Biochemist: The target is the killer suppression protein HigA from Enterobacterales, and the binder is a nanobody, numbered sequentially rather than by an antibody scheme.

Target: MHNANENLGEKLASKLRARLSDITVADNILALPVGSPEVCFEEGEECITITLLGDKKMGFVCGNTIQPKNQDNTIDWSQVSRIRLVFIGDVK

Starting design: QLQLVESGGGLVQAGGSMRLSCAASGSITLEVGGWHRQAPGKQRELVAAIVGDDTYYDDSVKGRFTISRDNTKNTVYLQMNSLKVEDTAVYYCARRLDVFDFTYYWGQGTQVTVSS

This is the structural model for those sequences.
């Protein structure tokens, strides 16, 4: 039981490194083969999340000066050339 | 403007070794380094990448190739050992500002030819 809590911290760190490695070799944030990229809206700001472990996610916002947009005014994440990490943690 | 200068290619016999270099001009540090290759008739594919101390290798080159960098020279290296004829390709340096910037800066390409 004790080791499960210690292992959770190590597992989370390992997943974070793996996701950063995946991002390092990806063409855009939607191209990740893992992490289930999902568009979200947090406090009125469009973001995209990448799953780390269980409920823990990385959340990113578009970092482009001029945000690429779909016709419905949402972000076209396939054309985003810069992301900004804004949280690591549980998603509500 | 930012330019990447590749060096080190050429002809080598199978089983041999070769080292490629990719120096970036200017004062901007490029945190992500990498090498892609394109064999005749094939799509360009990622060979190796490095960010910080973390490295990635395509399965076809693991154990034979080593990517490294020297930040004081703003240079990324690819040491290629135990070369096979299948490694013949044009090798392109690919660099990015950091892991969260998907804009790639590409080198001019360096021919590597492995003869049997």
């Amino acid at each position: 039981m004790h080791n499960a809590n210690e292992n959770l911290g190590e597992k989370l760190a390992s997943k974070l490194r793996a996701r950063l490695s995946d991002i390092t070799v990806a063409d855009n944030i939607l191209a990740l083969p893992v992490g289930s990229p999902e568009v979200c809206f947090e406090e009125g700001e469009e973001c995209i999340t990448i799953t780390l472990l269980g409920d823990k996610k990385m959340g990113f916002v578009c970092g482009n000066t001029i945000q690429p947009k779909n016709q419905d005014n949402t972000i076209d994440w396939s054309q985003v050339s810069r992301i900004r990490l804004v949280f690591i943690g549980d998603v509500k | 403007q930012l330019q990447l200068v590749e060096s080190g290619g050429g002809l080598v016999q199978a089983g041999g070794s070769m080292r490629l270099s990719c120096a970036a001009s200017g004062s901007i540090t490029l945190e992500v380094g990498g090498w892609h290759r394109q064999a005749p008739g094939k799509q360009r594919e990622l060979v190796a990448a490095i960010v910080g101390d973390d490295t990635y290798y395509d399965d076809s080159v693991k154990g034979r190739f080593t990517i490294s960098r020297d930040n004081t020279k703003n240079t990324v290296y690819l040491q290629m050992n135990s070369l096979k004829v299948e490694d013949t390709a044009v090798y392109y340096c690919a660099r990015r500002l950091d892991v969260f910037d998907f804009t790639y800066y590409w080198g001019q390409g360096t021919q590597v030819t492995v003869s049997s």

How does the nanobody sit?

Structural biologist: The structures and binding effects here, however plausible, are computed rather than measured. The binder's CDR3 loop makes most of the contacts. Its Phe100 lies against target Leu20, Phe60, Ile83 and Leu85, and its Phe102 against Ile23, Ala26 through Ile29, Ser81 and Ile83. Their backbones hydrogen-bond to those of Ile83 and Ser81, respectively.

Binder Arg96 hydrogen-bonds to the backbone of Ile23 and Thr24 in a target helix, and binder Val99 rests on the same pair. Binder Val51 meets Thr24, Leu46 and Tyr56 cover target Val25, and Asp98 and Asp101 form salt bridges with target Arg82.

Biochemist: Tell me what changing binder Val51 to Tyr and Leu97 to Arg does to affinity.

Structural biologist: Raises it, in the prediction. In CDR2, Tyr51 only grazes target Thr24, where valine packed. Leu97 brushed target Arg82, whereas Arg97 has no lasting partner, and binder Asp101 stops packing against Arg82. These contacts don't explain the gain, and neither change can be credited alone. This candidate becomes the reference, on which further changes are made and judged.

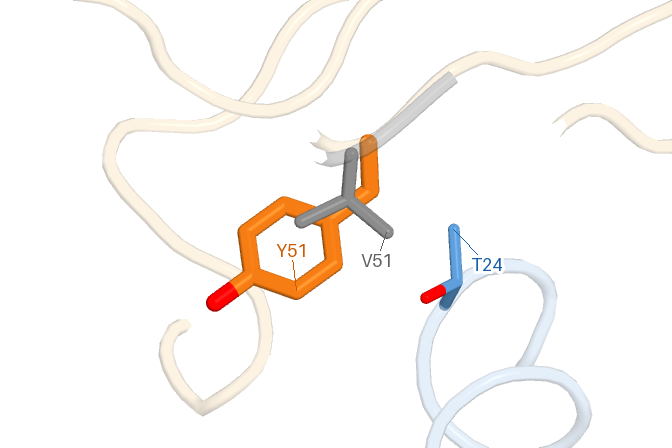
Val51 to Tyr beside target Thr24, with the old side chain gray, the new one orange and the target blue. In every panel, a dashed line is a polar contact in that particular model; the text counts only contacts that most of the models share.

Biochemist: Rate Glu31 to Lys with Asp54 to Glu: helps, hurts, or neutral?

Structural biologist: Helps predicted binding. Position 31 in CDR1 has no steady contact either way. The longer Glu54 in CDR2 just reaches target Arg17, while binder Asp98 loses its salt bridge to Arg82. Attraction between Glu54 and Arg17 might contribute, but the evidence is thin. Both changes enter the reference.

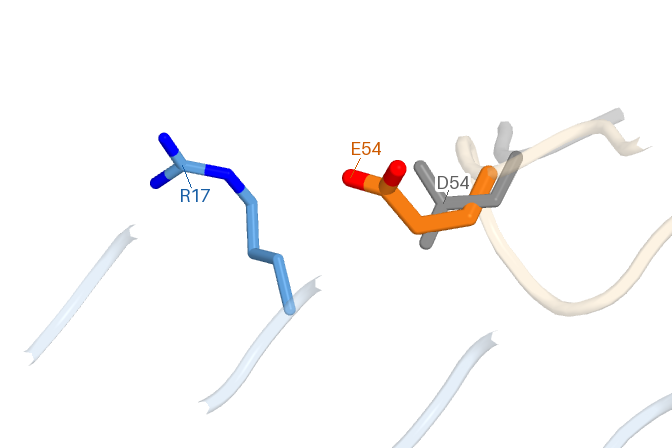
Asp54 to Glu, with target Arg17.

Biochemist: Which direction does binding move with Arg96 to Phe and Phe100 to Leu?

Structural biologist: Sharply downward, as computed, so the reference stays. No reliable pose emerges to show the new contacts. Phenylalanine cannot replace arginine's side-chain hydrogen bonds to the target helix, and leucine may underfill Phe100's hydrophobic site, which in the reference also includes target Ile23.

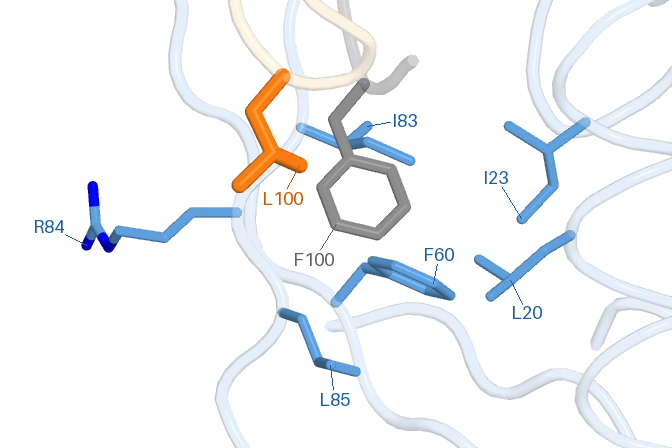
Phe100 to Leu, laid onto the reference pose among target Leu20, Ile23, Phe60, Ile83 and Leu85.

Biochemist: True or false: Tyr104 to Lys would boost affinity.

Structural biologist: True, predicted affinity goes up. Tyr104 in CDR3 hydrogen-bonded to the backbone of target Ala26, whereas lysine forms a salt bridge with the neighbouring Asp27. A flexible, positive side chain appears to suit this acidic spot on the target loop. Lys104 joins the reference.

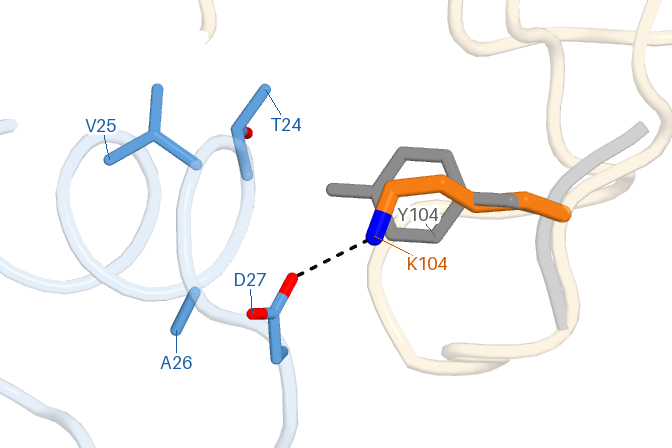
Tyr104 to Lys, with target Thr24, Val25, Ala26 and Asp27.

Biochemist: What do Tyr51 to Ser and Phe102 to Asn do to affinity?

Structural biologist: They are predicted to lower it greatly, and neither is kept. In the reference, Tyr51 now rests against target Thr24, and Phe102 sits among Ile23, Ile29 and Ile83. Small polar replacements would probably give up much of that packing, though this candidate cannot be placed with confidence.

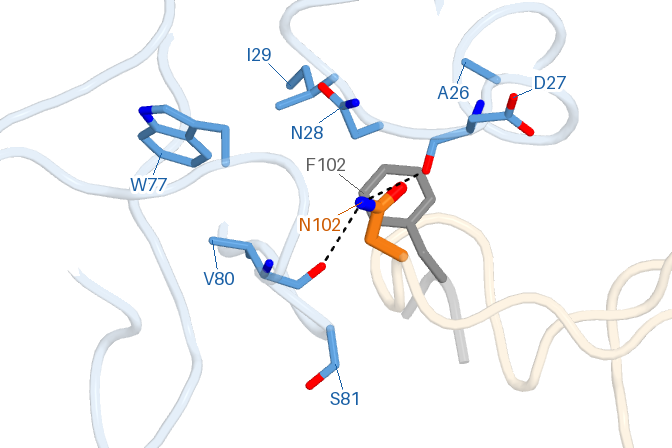
Phe102 to Asn, with target Ala26 through Ile29, Trp77, Val80 and Ser81.

Biochemist: Does Tyr56 to Gln help, hurt, or come out neutral?

Structural biologist: About neutral in the model, so the reference keeps Tyr56. The ring's contact with target Val25 gives way to glutamine lying against Ser21 and hydrogen-bonding to its backbone. One interaction seems roughly to pay for the other.

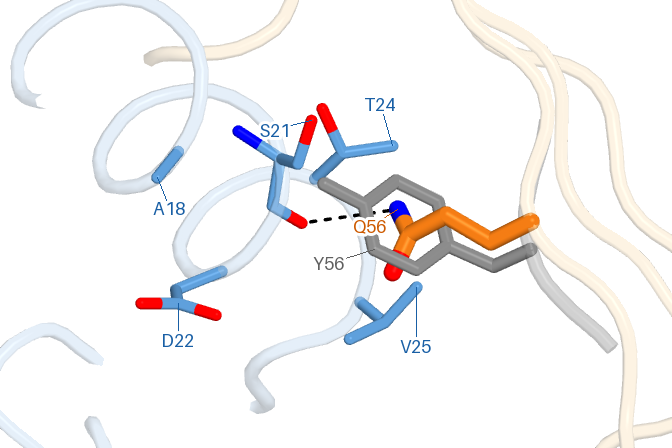
Tyr56 to Gln, near target Ser21, Asp22 and Val25.

Biochemist: Which way does binding go with Arg96 to Gly and Phe100 to Leu?

Structural biologist: Far downward, by prediction. Gly96 loses arginine's hold on target Ile23 and Thr24. Leu100 keeps the backbone bond to Ile83 and still touches Phe60 and Ile83, but no longer reaches Leu20, Ile23 or Leu85.

Elsewhere, binder Val32 gains contact with target Thr24, and Tyr51 packs and hydrogen-bonds with Ser21. However, binder Tyr56, Val99 and Lys104 lose target Val25, Ile23 and Asp27, respectively. This suggests that the interface shifts when both anchors shrink. The reference stands.

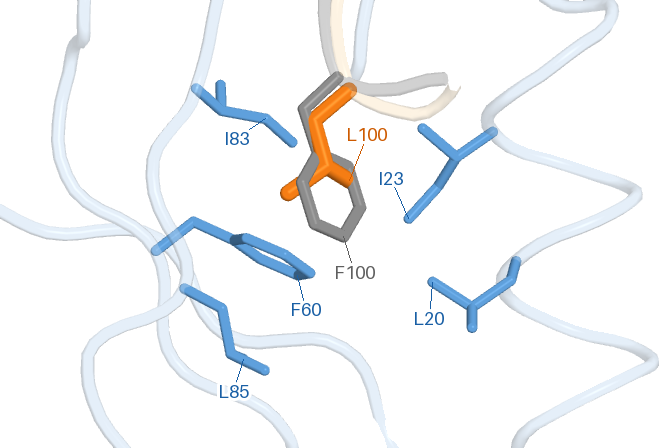
Phe100 to Leu, with target Leu20, Ile23, Phe60, Ile83 and Leu85.

Biochemist: True or false: Thr103 to Pro would strengthen binding.

Structural biologist: False; modelled affinity goes down, and Thr103 stays. Threonine only skims target Ser81, while proline packs against it, so the added contact doesn't explain the loss. Proline restricts the backbone and removes its amide hydrogen, which may be costly right beside binder Phe102.

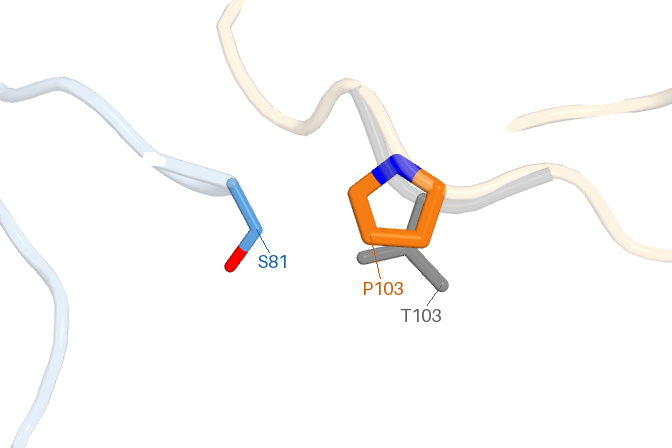
Thr103 to Pro, beside target Ser81.

Biochemist: Tell me what Asp101 to Trp with Phe102 to Ala does to affinity.

Structural biologist: Lowers it steeply in the prediction, leaving no trustworthy pose. Tryptophan lacks the charge for Asp101's salt bridge with target Arg82, and alanine leaves only a methyl group where Phe102's ring lay. Either loss could be responsible, and both changes are dropped.

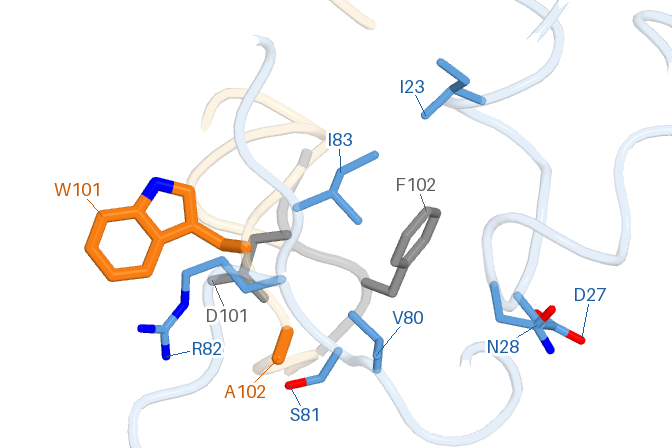
Asp101 to Trp and Phe102 to Ala, laid onto the reference pose near target Ile23, Asp27, Asn28 and Val80 through Ile83.

Biochemist: Rate Phe102 to Trp: helps, hurts, or neutral?

Structural biologist: Hurts, as modelled. Tryptophan keeps most of the packing and the backbone bond to target Ser81, and adds hydrogen bonds to the backbone of Ile23 and Ala26. Binder Tyr51 also gains contact with Ser21. But binder Arg96 loses its bond to Ile23, and Lys104 its bridge to Asp27. The larger ring seems to fit at its neighbours' expense, so Phe102 remains.

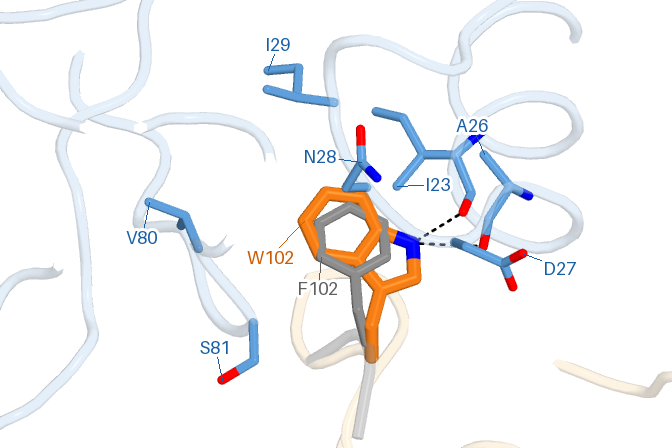
Phe102 to Trp, with target Ile23, Ala26 through Ile29, Val80 and Ser81.

Biochemist: Where does binding move with Tyr56 to Phe and Thr103 to Val?

Structural biologist: Downward, as computed, and the reference holds. Phe56 still lies on target Val25, and Val103 grazes Ser81 as threonine did, so the contacts offer no explanation. Each change removes a hydroxyl, which might affect solvation or loop shape.

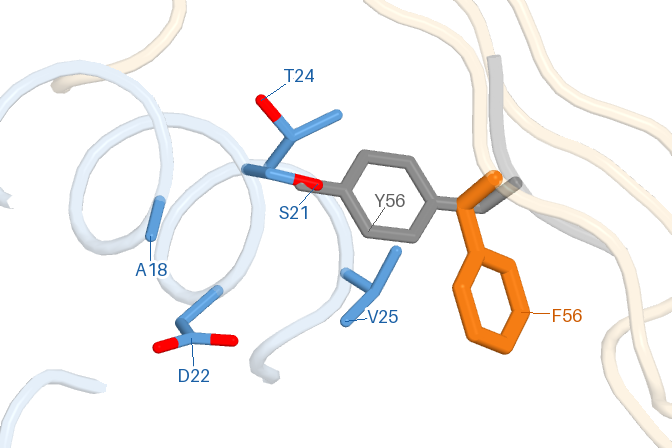
Tyr56 to Phe, near target Ser21, Asp22 and Val25.

Biochemist: True or false: Tyr51 to Ile with Arg97 to Leu would boost affinity.

Structural biologist: False; expected affinity falls a long way. Ile51 scarcely reaches target Thr24, where tyrosine packed, and neither residue at 97 has a steady contact. That small difference hardly accounts for the drop, but the result agrees with the earlier gain from Tyr51 and Arg97 together. The reference keeps both.

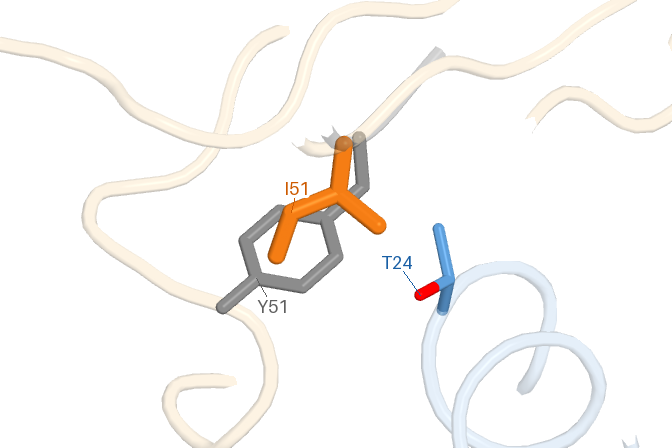
Tyr51 to Ile, beside target Thr24.

Biochemist: What happens to affinity with Tyr51 to Leu and Phe102 to Thr?

Structural biologist: It drops heavily in the model, and the candidate is set aside. Its placement is too uncertain to read contacts from. Leucine replaces the ring against target Thr24, and threonine is probably too short and polar to span Ile23, Ile29 and Ile83 as Phe102 does.

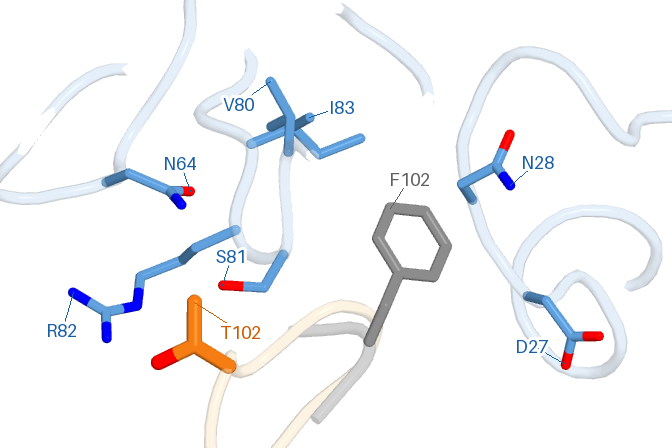
Phe102 to Thr, laid onto the reference pose near target Asp27, Asn28 and Val80 through Ile83.

Biochemist: How do you rate Val32 to Thr with Lys104 to His?

Structural biologist: It hurts predicted binding badly, so neither is carried forward. Thr32 in CDR1 settles against target Thr24, which valine only brushed. His104 makes just glancing contact with Thr24, Ala26 and Asp27, without the salt bridge, and binder Tyr56 leaves Val25. Histidine is shorter than lysine and mostly uncharged, which plausibly matters, though Thr32 may share the blame.

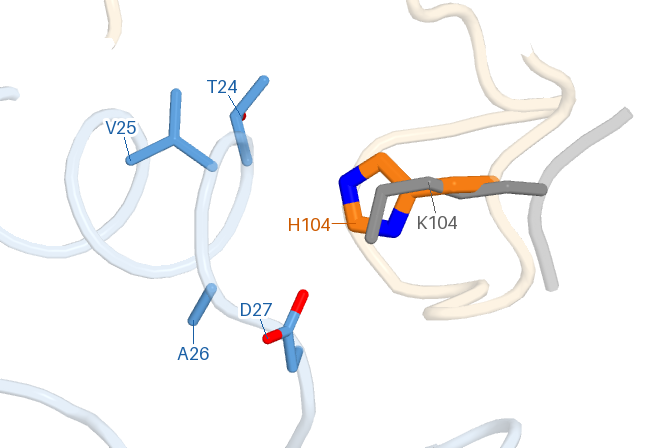
Lys104 to His, with target Thr24, Val25, Ala26 and Asp27.

Biochemist: Which direction does binding take with Arg96 to Asn and Asp101 to Ser?

Structural biologist: Steeply downward in the prediction, with no dependable pose. Asparagine probably cannot reach the backbone of target Ile23 and Thr24 as arginine does, and serine cannot form a salt bridge with Arg82. The reference is unchanged.

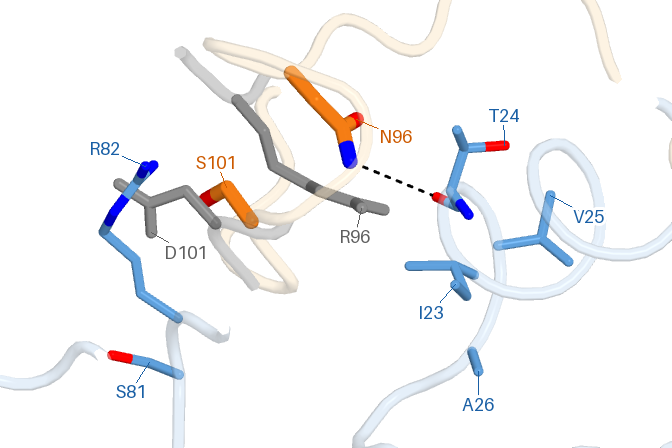
Arg96 to Asn and Asp101 to Ser, laid onto the reference pose with target Ile23 through Ala26, Ser81 and Arg82.

Biochemist: True or false: Phe100 to Pro with Lys104 to Gln would raise affinity.

Structural biologist: False; computed affinity goes far down, and both are discarded. The pose is uncertain, so I can only infer why. Proline lacks Phe100's broad aromatic surface and could disrupt its backbone pairing with target Ile83, while glutamine has no charge to offer Asp27.

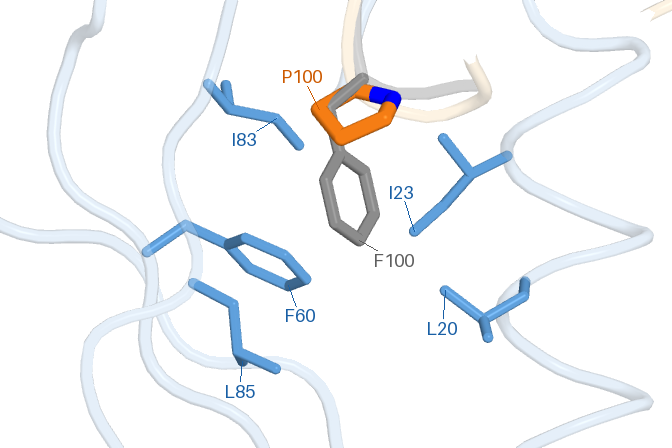
Phe100 to Pro, with target Leu20, Ile23, Phe60, Ile83 and Leu85.

Biochemist: Which design comes out best overall?

Structural biologist: The one carrying Glu31 to Lys, Val51 to Tyr, Asp54 to Glu, Leu97 to Arg and Tyr104 to Lys. It is predicted to bind far better than the start, with a confidently modelled interface.

Final design: QLQLVESGGGLVQAGGSMRLSCAASGSITLKVGGWHRQAPGKQRELVAAIYGDETYYDDSVKGRFTISRDNTKNTVYLQMNSLKVEDTAVYYCARRRDVFDFTKYWGQGTQVTVSS

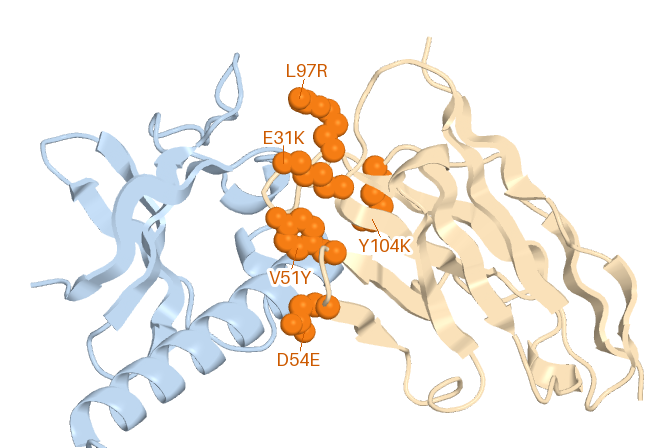
The whole final complex, with the target pale blue, the binder pale orange and side chains that differ from the start as orange spheres.

Biochemist: So what does this target want from a binder?

Structural biologist: The predictions favor a CDR3 that pairs its backbone with target Ser81 and Ile83 and presents two phenylalanines: Phe100 toward Leu20, Phe60 and Leu85, and Phe102 toward Ile23 and Ile29. Around these they favor binder Arg96 reaching the helix backbone, Asp101 opposite target Arg82, and Lys104 opposite target Asp27, the only gain traced to a single change.

Binder Leu46, Tyr51, Tyr56 and Val99 cover target Ile23 through Val25, although glutamine serves about as well at 56. Tyr51 with Arg97, and Lys31 with Glu54, are favored as pairs, for reasons the contacts leave unclear.

The predictions argue against tryptophan at 102, proline at 103, and removing the hydroxyls at 56 and 103 together. They also disfavor shrinking Arg96, Phe100 or Phe102, or removing the charge at 101 or 104, though that evidence comes largely from paired changes. An added contact is not enough to improve predicted binding, so check what each change costs its neighbours.